Editing a minibinder against the heme-degrading monooxygenase HmoA

The target was the heme-degrading monooxygenase HmoA from Bosea sp. OK403.

Target sequence: MIVTVLRSRLKPGVQDEYGPAAQRMSERARTMPGYVSHKGFVADDGERVTIVEFETEEALNQWRVDIEHREAKKRGFENFYSEFKYQICSVIRARAWLAKAPPGKAG

Starting minibinder: SEEERMLREVRILASRLLRAAREMGQESVIENAEEMLREEREAQSLSPAKRKQVAYNLLEDIENFFLILKAEEKARRR

Here is the predicted structure of the unmutated complex.
Amino acid sequence: MIVTVLRSRLKPGVQDEYGPAAQRMSERARTMPGYVSHKGFVADDGERVTIVEFETEEALNQWRVDIEHREAKKRGFENFYSEFKYQICSVIRARAWLAKAPPGKAG
Amino acid sequence: SEEERMLREVRILASRLLRAAREMGQESVIENAEEMLREEREAQSLSPAKRKQVAYNLLEDIENFFLILKAEEKARRR
Repeated sequence: MIVTVLRSRLKPGVQDEYGPAAQRMSERARTMPGYVSHKGFVADDGERVTIVEFETEEALNQWRVDIEHREAKKRGFENFYSEFKYQICSVIRARAWLAKAPPGKAG
Repeated sequence: SEEERMLREVRILASRLLRAAREMGQESVIENAEEMLREEREAQSLSPAKRKQVAYNLLEDIENFFLILKAEEKARRR
């Protein structure tokens, strides 16, 4: 599994344009072969993180060359981002747990 | 071979990025372009499949940083 991590900050005044663009890329990524997940986060200080996961590096390469994705990246670099850094990572280890529905305590 | 051709293209384009970044005094882009050239050199000892993947990665990085440099140039003119 390959995990991409994009950390960024936006230029002032672009929030309304950025949100829909990010949503469109999330929906596009979901259609790609080998897609696992795509999720964005915003920290209290305004820093954004987007985590995108694909099953294999070959699957990630298809996402990299996707025309709509490339156009969105160009727009981001030109218009949205005041800073960014990105990392491409392989997963060494993973575990997951989901809590059961909370009990009806208190009553 | 295809991976050799792609790595040669990386060398050419990263060198052009480095030159442009130096002319503009863009230290962060300079550091990244120098790293790309180092990574291209180190990739020469990898298997053909690994060399091809490194070339893919570096070509994408170079494209991104040319876009950044162009955006910085536009901002300087303001």

All structures and effects on binding described here were computed, and none has been tested experimentally.

Binding was evaluated for Q53R/L67V/A71F, which was predicted to hurt it. All three edits lay in the binder's third helix. In the starting design, Gln53 rested against the target's Glu57 and hydrogen-bonded to its Asn61, Leu67 lay against the target's Lys74 and Phe77, and Ala71 only grazed its Phe77 and Glu78. The variant could not be placed on the target with confidence, so there were no new contacts to compare, and no single edit could be blamed. The starting design remained the incumbent, the best design so far.

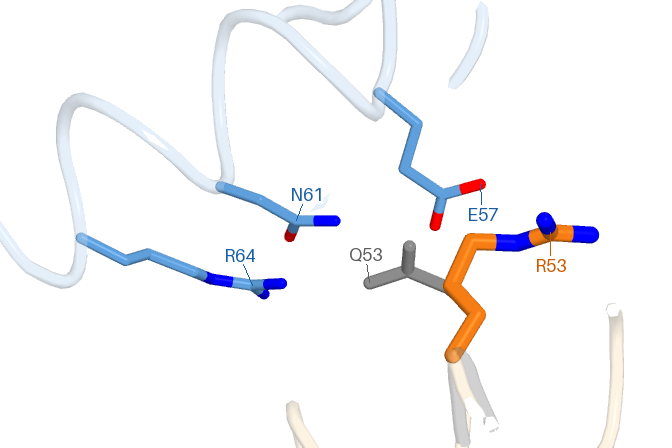
Q53R near the target's Glu57, Asn61 and Arg64, with the variant laid onto the earlier design's pose and, as in every close-up, the old side chain gray, the new one orange and target residues blue. Dashes in these pictures mark polar contacts in a single prediction; only those that persist from model to model count as bonds in the text.

The next variant, Y56I/L67W, was modeled to bind far more strongly than the incumbent. The binder's Tyr56 had hardly reached the target's Asn61, whereas Ile56 settled against it. Trp67 kept the leucine's contacts with the target's Lys74 and Phe77 and extended to Lys73 and Glu78. A broad indole ring plausibly suits this helical patch because it can cover both an aromatic ring and the hydrocarbon stems of long charged side chains. The binder's Phe65 also came to rest on the target's Phe84, and its Ala71 on the target's Glu78. The two edits shared the credit, and both were carried forward.

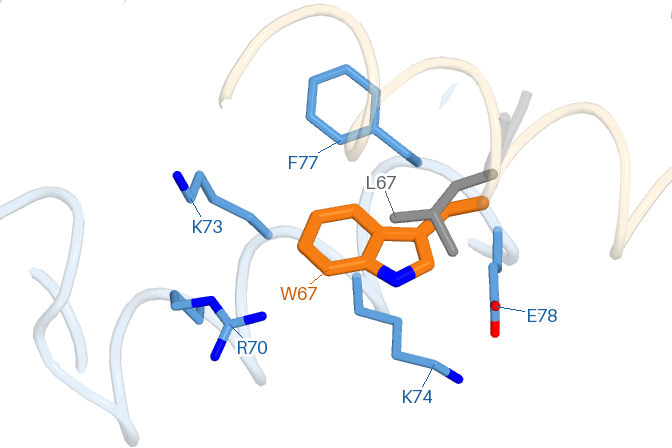
L67W beside the target's Arg70, Lys73, Lys74, Phe77 and Glu78.

According to the prediction, W67K made the binder much worse at holding the target. With the tryptophan gone from the patch around the target's Lys73, Lys74 and Phe77, no reliable binding arrangement emerged. Lysine offers much less nonpolar surface and would bring a positive charge toward an already basic region. As a lone edit, it showed how heavily the incumbent relied on this position, and Trp67 was kept.

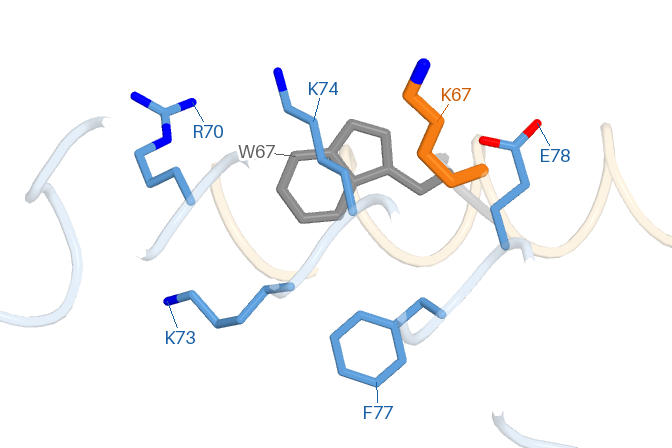
W67K with the target's Arg70, Lys73, Lys74, Phe77 and Glu78.

The D61V/W67Q variant was expected to bind far less strongly, and its placement on the target was uncertain. The binder's Asp61 had leaned on and hydrogen-bonded to Tyr86, on a strand of the target, and a valine side chain cannot make such a bond. Glutamine at 67 lacks lysine's charge but likewise offers no ring to cover the target's Phe77. Either loss could have mattered, and the incumbent stood.

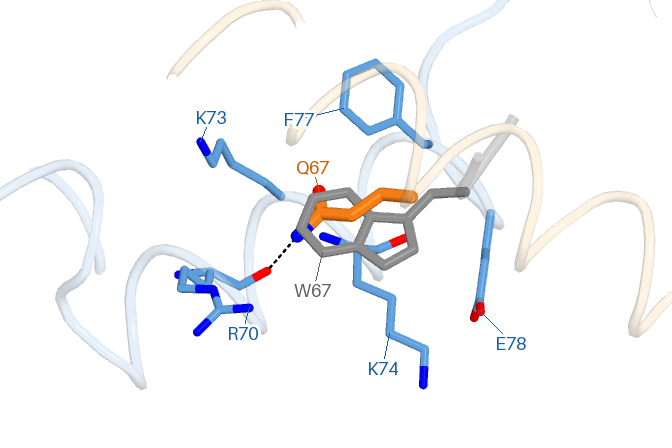
W67Q among the target's Arg70, Lys73, Lys74, Phe77 and Glu78.

Binding was evaluated for Q53Y, which weakened it in the prediction. The binder's Tyr53 still lay against the target's Glu57, but the glutamine's hydrogen bond to the target's Asn61 disappeared, as did the packing of the binder's Ile56 on that same residue. A flexible amide seemed a better partner for the asparagine than a bulky ring. The edit was dropped.

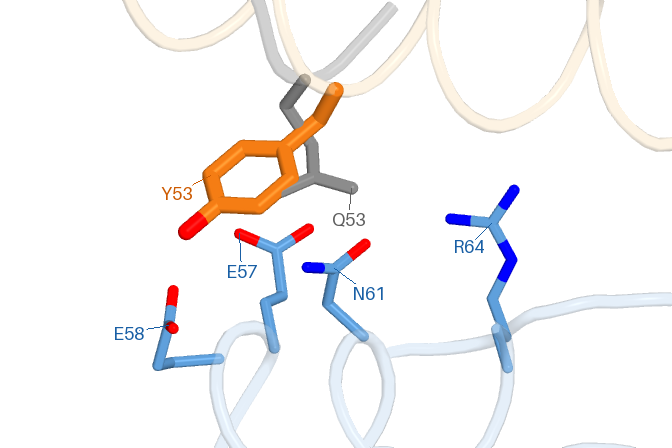
Q53Y near the target's Glu57, Glu58, Asn61 and Arg64.

With Q53R/I56Y, the binder was expected to bind more weakly than the incumbent. Its Arg53 formed a salt bridge with the target's Glu57 but gave up the hydrogen bond to the target's Asn61. The restored Tyr56 packed against that asparagine, as isoleucine had. The visible change was therefore at position 53, although an effect of the tyrosine could not be excluded. Neither edit was kept.

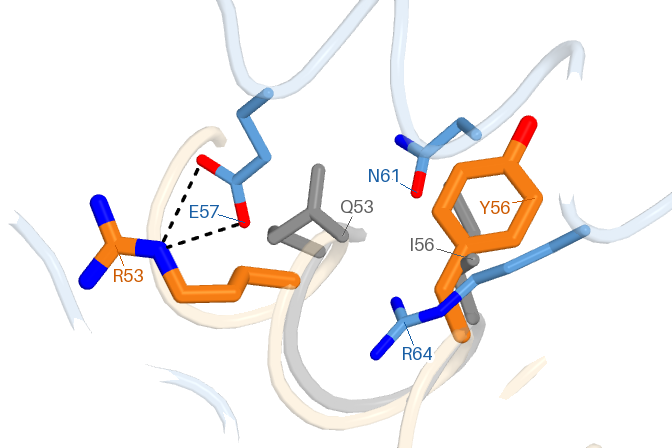
Q53R and I56Y beside the target's Glu57, Asn61 and Arg64.

According to the prediction, N57A/D61N left the binder much worse at holding the target. The binder's Asn57 had hydrogen-bonded to the target's Arg64, while Ala57 touched the target's Ile88 instead. The new asparagine at binder position 61 scarcely met the target's Tyr86. The whole binder shifted, and its Gln53, Glu60 and Asn64 lost polar links to the target's Asn61, Arg64 and Tyr86, respectively. New contacts, including a salt bridge from the binder's Lys52 to the target's Glu58, apparently did not compensate. The incumbent was unchanged.

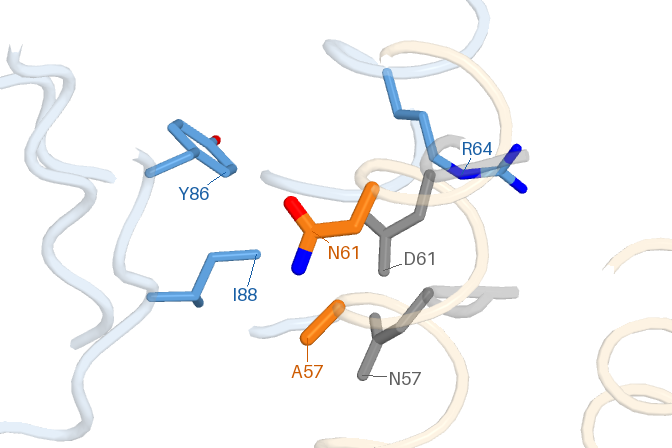
N57A and D61N with the target's Arg64, Tyr86 and Ile88.

The Q53R variant was predicted to bind less strongly. Here the arginine was tested alone, and again it exchanged the hydrogen bond to the target's Asn61 for a salt bridge with the target's Glu57. This edit was thus sufficient for a setback without I56Y. A surface salt bridge competes with water and restrains a long side chain, which may be why the exchange did not pay. Gln53 stayed.

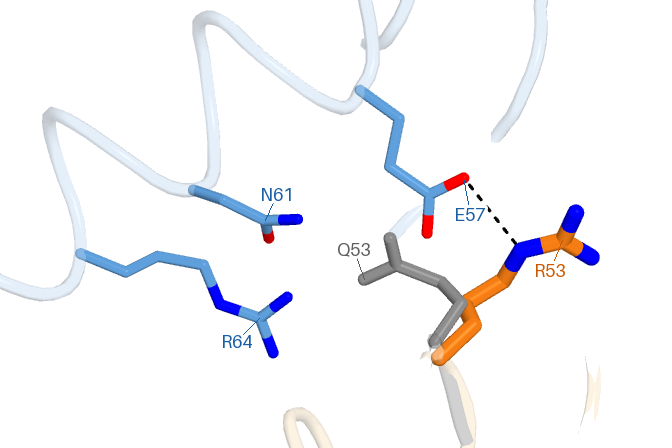
Q53R facing the target's Glu57, Asn61 and Arg64.

Binding was evaluated for D61I, which was computed to hurt it badly. The binder's Ile61 made only glancing contact with the target's Tyr86, where aspartate had both packed and hydrogen-bonded. The damage spread, as the binder's Gln53, Asn57 and Asn64 lost their hydrogen bonds to the target's Asn61, Arg64 and Tyr86, respectively. This suggested that the aspartate helped seat the surrounding stretch of helix, and it was retained.

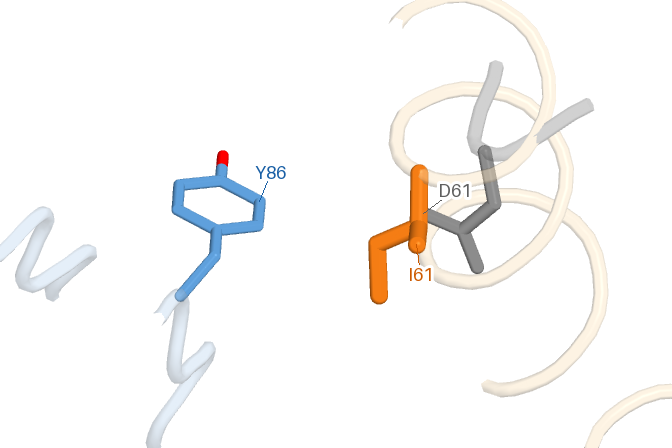
D61I next to the target's Tyr86.

The variant Q53E/E60I/A71S was predicted to bind more weakly than the incumbent. The binder's Glu53 put a negative charge beside the target's Glu57 and no longer bonded to the target's Asn61. Ile60 packed on the target's Arg64, Val65 and Arg70, but sacrificed the glutamate's salt bridges to the target's Arg64 and Lys73. Ser71 hydrogen-bonded to the backbone of the target's Phe77. Elsewhere, the binder's Asp61 picked up a salt bridge to the target's Arg64, and its Trp67 lost touch with Lys73. Poorer charge matching was a reasonable but unproven explanation, and all three edits were discarded.

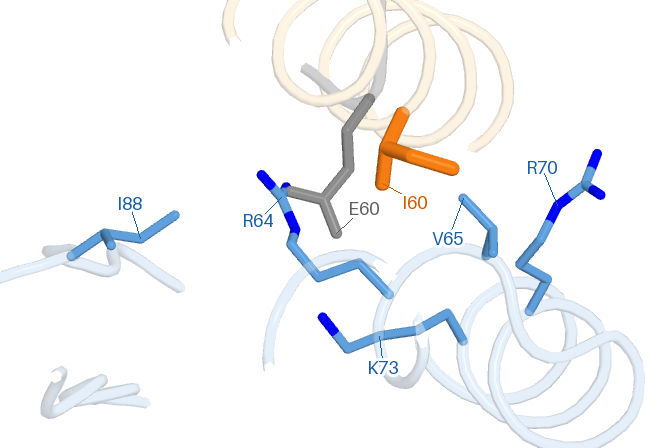
E60I among the target's Arg64, Val65, Arg70, Lys73 and Ile88.

According to the prediction, E60D/N64R made the binder better at holding the target. The shorter Asp60 preserved the salt bridges with the target's Arg64 and Lys73. The binder's Asn64 had touched the target's Phe77 and hydrogen-bonded to Tyr86, whereas its new Arg64 lay across Phe77, Phe84 and Tyr86. Arginine's long stem and flat, charged tip are well suited to aromatic rings, which may have contributed. The binder's Trp67 also reached the target's Arg70, although its Asp61 lost its hydrogen bond and packing with Tyr86. That bond was evidently dispensable in this setting. Both edits entered the incumbent.

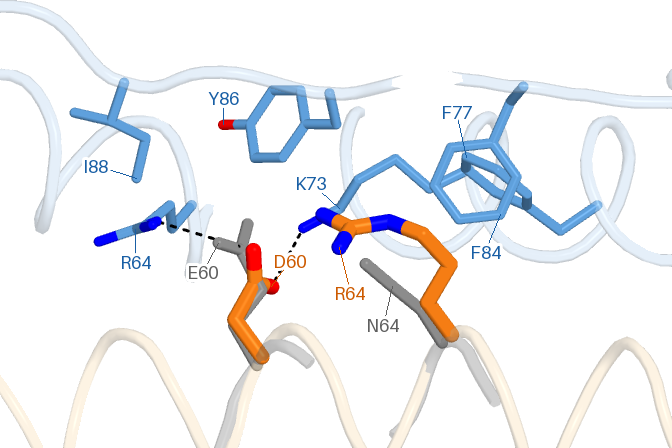
N64R and E60D with the target's Arg64, Lys73, Phe77, Phe84, Tyr86 and Ile88.

The E9A/M36I/R64N variant was modeled to bind less strongly. Positions 9 and 36, in the binder's first and second helices, had no lasting contact with the target before or after. The restored Asn64 hydrogen-bonded to the target's Lys73 and Tyr86 and still touched Phe77, but no longer covered Phe84 or Tyr86. The binder's Asp61 regained its bond to Tyr86, while its Trp67 lost the target's Glu78. Covering the aromatic rings appeared to be worth more than these hydrogen bonds, though the distant edits might also have played a part. The incumbent kept its arginine.

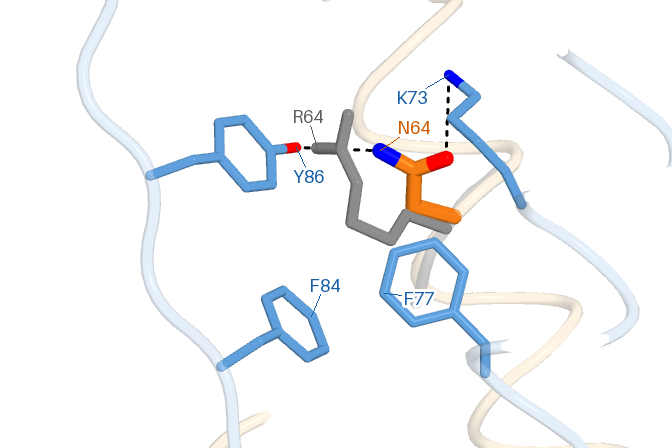
R64N beside the target's Lys73, Phe77, Phe84 and Tyr86.

Binding was evaluated for I56N/D61V/W67M, which was predicted to impair it severely. The binder's Asn56 only brushed the target's Glu57 and Asn61, and its Val61, like the aspartate before it, hardly touched Tyr86. Met67 held on to the target's Lys73, Lys74 and Phe77 but did not span out to Arg70 and Glu78. The binder's Gln53, Asn57 and Asp60 lost polar links to the target's Asn61 and Arg64, and found contacts with its Ser90, Ile88 and Tyr86 instead. Thinner packing and rearranged bonds could both have contributed, and none of the edits was adopted.

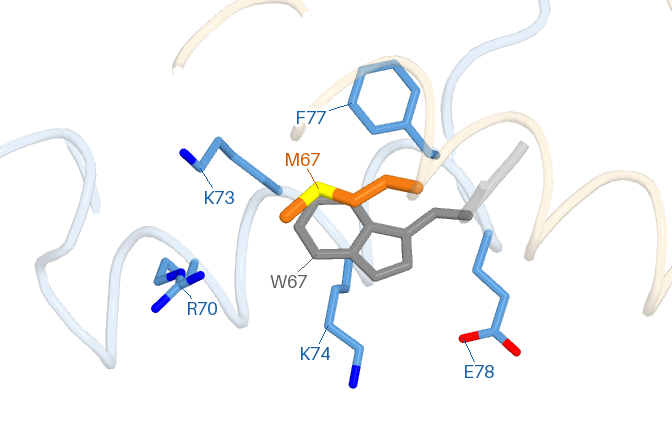
W67M with the target's Arg70, Lys73, Lys74, Phe77 and Glu78.

Carrying E63Q/F65M/I68P, the binder was modeled to bind far more weakly than the incumbent. Neutral Gln63 lost the glutamate's salt bridge to the target's Arg70. Met65 and Pro68 both let go of the target's Phe84, although the proline still touched Phe77. Proline also lacks the backbone hydrogen that a helix needs for its internal bonding, so it may have strained the binding helix. The binder's Asp61 recovered its bond to the target's Tyr86, but the variant was set aside.

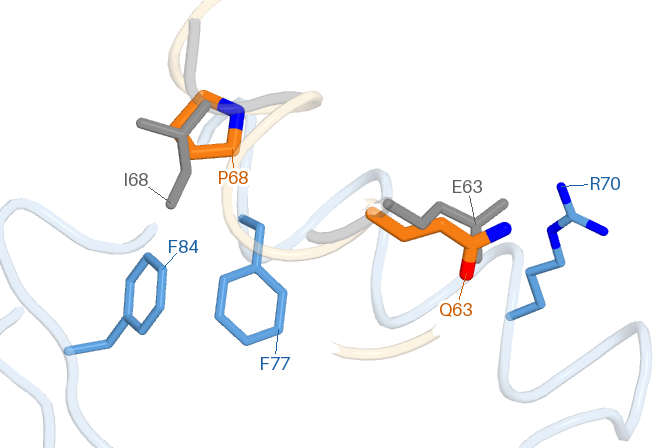
I68P and E63Q near the target's Arg70, Phe77 and Phe84.

According to the prediction, K50E/V54A/E63D improved the binder's hold on the target. Positions 50 and 54, in the binder's third helix, made no persistent target contact in either form, and Asp63 kept the salt bridge to the target's Arg70. The contacts did not explain the gain. A more negative binder might suit the basic residues at this site, but no variant separated the edits. All three were carried forward.

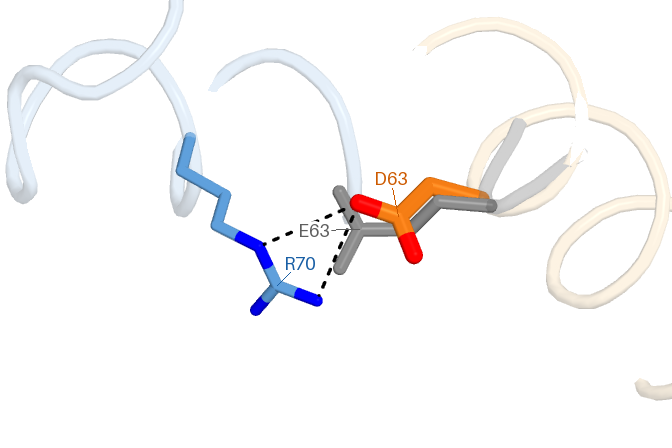
E63D facing the target's Arg70.

The Q53Y variant, made this time from the updated incumbent, was computed to bind less strongly. The binder's Tyr53 packed on the target's Glu57 and hydrogen-bonded to Glu58, but again lacked the bond to the target's Asn61. The binder's Asn57 now packed on the target's Arg64, and the binder's own Arg64 drew close to that like-charged residue. Every replacement of Gln53 with a reliable structure had lost the link to the target's Asn61, pointing to its value. The glutamine remained.

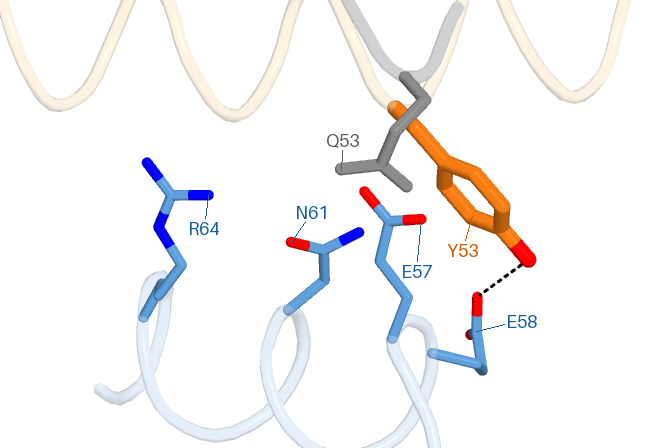
Q53Y beside the target's Glu57, Glu58, Asn61 and Arg64.

Binding was evaluated for I56W/D61N/I68F, which greatly weakened it in the prediction. The binder's Trp56 touched the target's Val65 as well as its Asn61, and the binder's Asn57 gained contact with Ile88. Phe68 kept the target's Phe84 but lost Phe77, while the asparagine at binder position 61 remained as marginal to Tyr86 as the aspartate had been. These modest changes did not account for so large a drop. Every variant that replaced Asp61 had fared much worse, even when it made little direct contact, so its charge or an indirect role may have mattered. The incumbent stood.

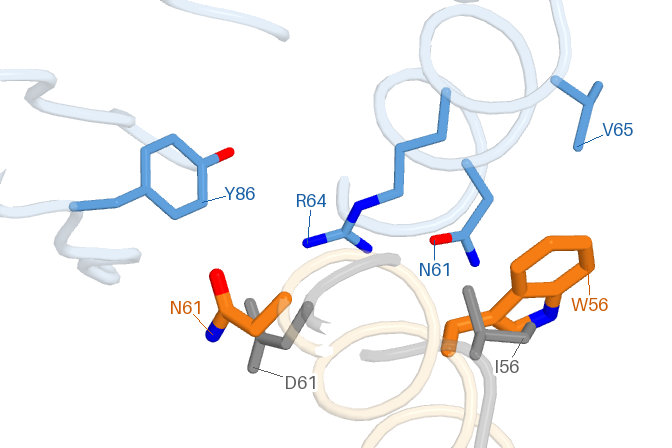
I56W and D61N with the target's Asn61, Arg64, Val65 and Tyr86.

The variant A71G was predicted to bind more strongly than the incumbent. The binder's Ala71 had packed against the target's Glu78, which Gly71 only skimmed. In its place, the binder's Lys70 packed on Glu78, and the binder's Lys74 formed a salt bridge with it. Glycine usually costs helix stability, but here removing the methyl group may have made room for the lysines to engage the acid. The edit was kept.

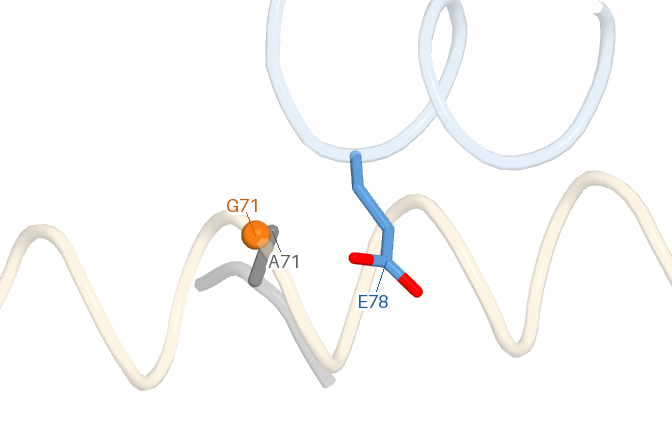
A71G next to the target's Glu78.

That variant was the best design overall. It combined K50E/V54A/Y56I/E60D/E63D/N64R/L67W/A71G and was predicted to bind far more strongly than the starting design, with a confidently modeled interface.

Final minibinder: SEEERMLREVRILASRLLRAAREMGQESVIENAEEMLREEREAQSLSPAERKQAAINLLDDIDRFFWILKGEEKARRR

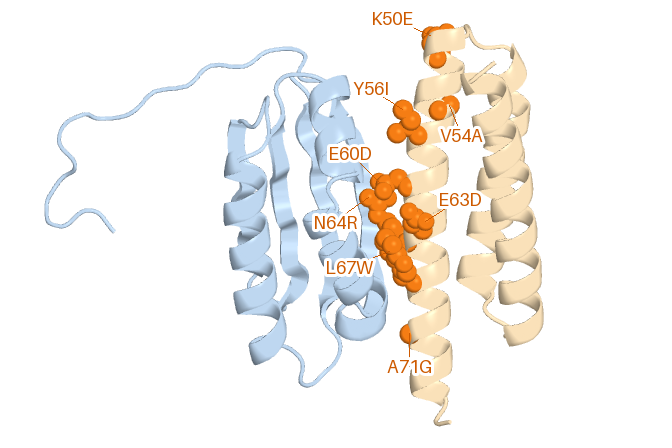
The whole final complex, with the target pale blue, the binder pale orange and the side chains that differ from the start shown as orange spheres.

Taken together, the predictions favored a binder whose third helix covered the target's aromatic residues and matched the charges around them. The binder's Trp67 supplied a broad ring over the target's Phe77 and the neighboring charged side chains. Its Arg64 lay across the target's Phe77, Phe84 and Tyr86, supported by the nonpolar Phe65 and Ile68. Acids at binder positions 60 and 63 paired with the target's Arg64, Lys73 and Arg70. At one end of the interface, the binder's Gln53 and Asn57 provided amides for the target's Asn61 and Arg64, with Ile56 packing alongside. At the other, a glycine at 71 was favored, with the binder's Lys70 and Lys74 meeting the target's Glu78.

The clearest things to avoid, each predicted from a lone edit, were lysine at binder position 67, isoleucine at 61, and arginine or tyrosine at 53. Variants with several edits also argued, less directly, against other smaller residues at 67, any replacement of Asp61, neutral residues at 60 or 63, and proline at 68. In these models, a new salt bridge or hydrogen bond was often a poor trade when it displaced an existing link or uncovered the aromatic patch.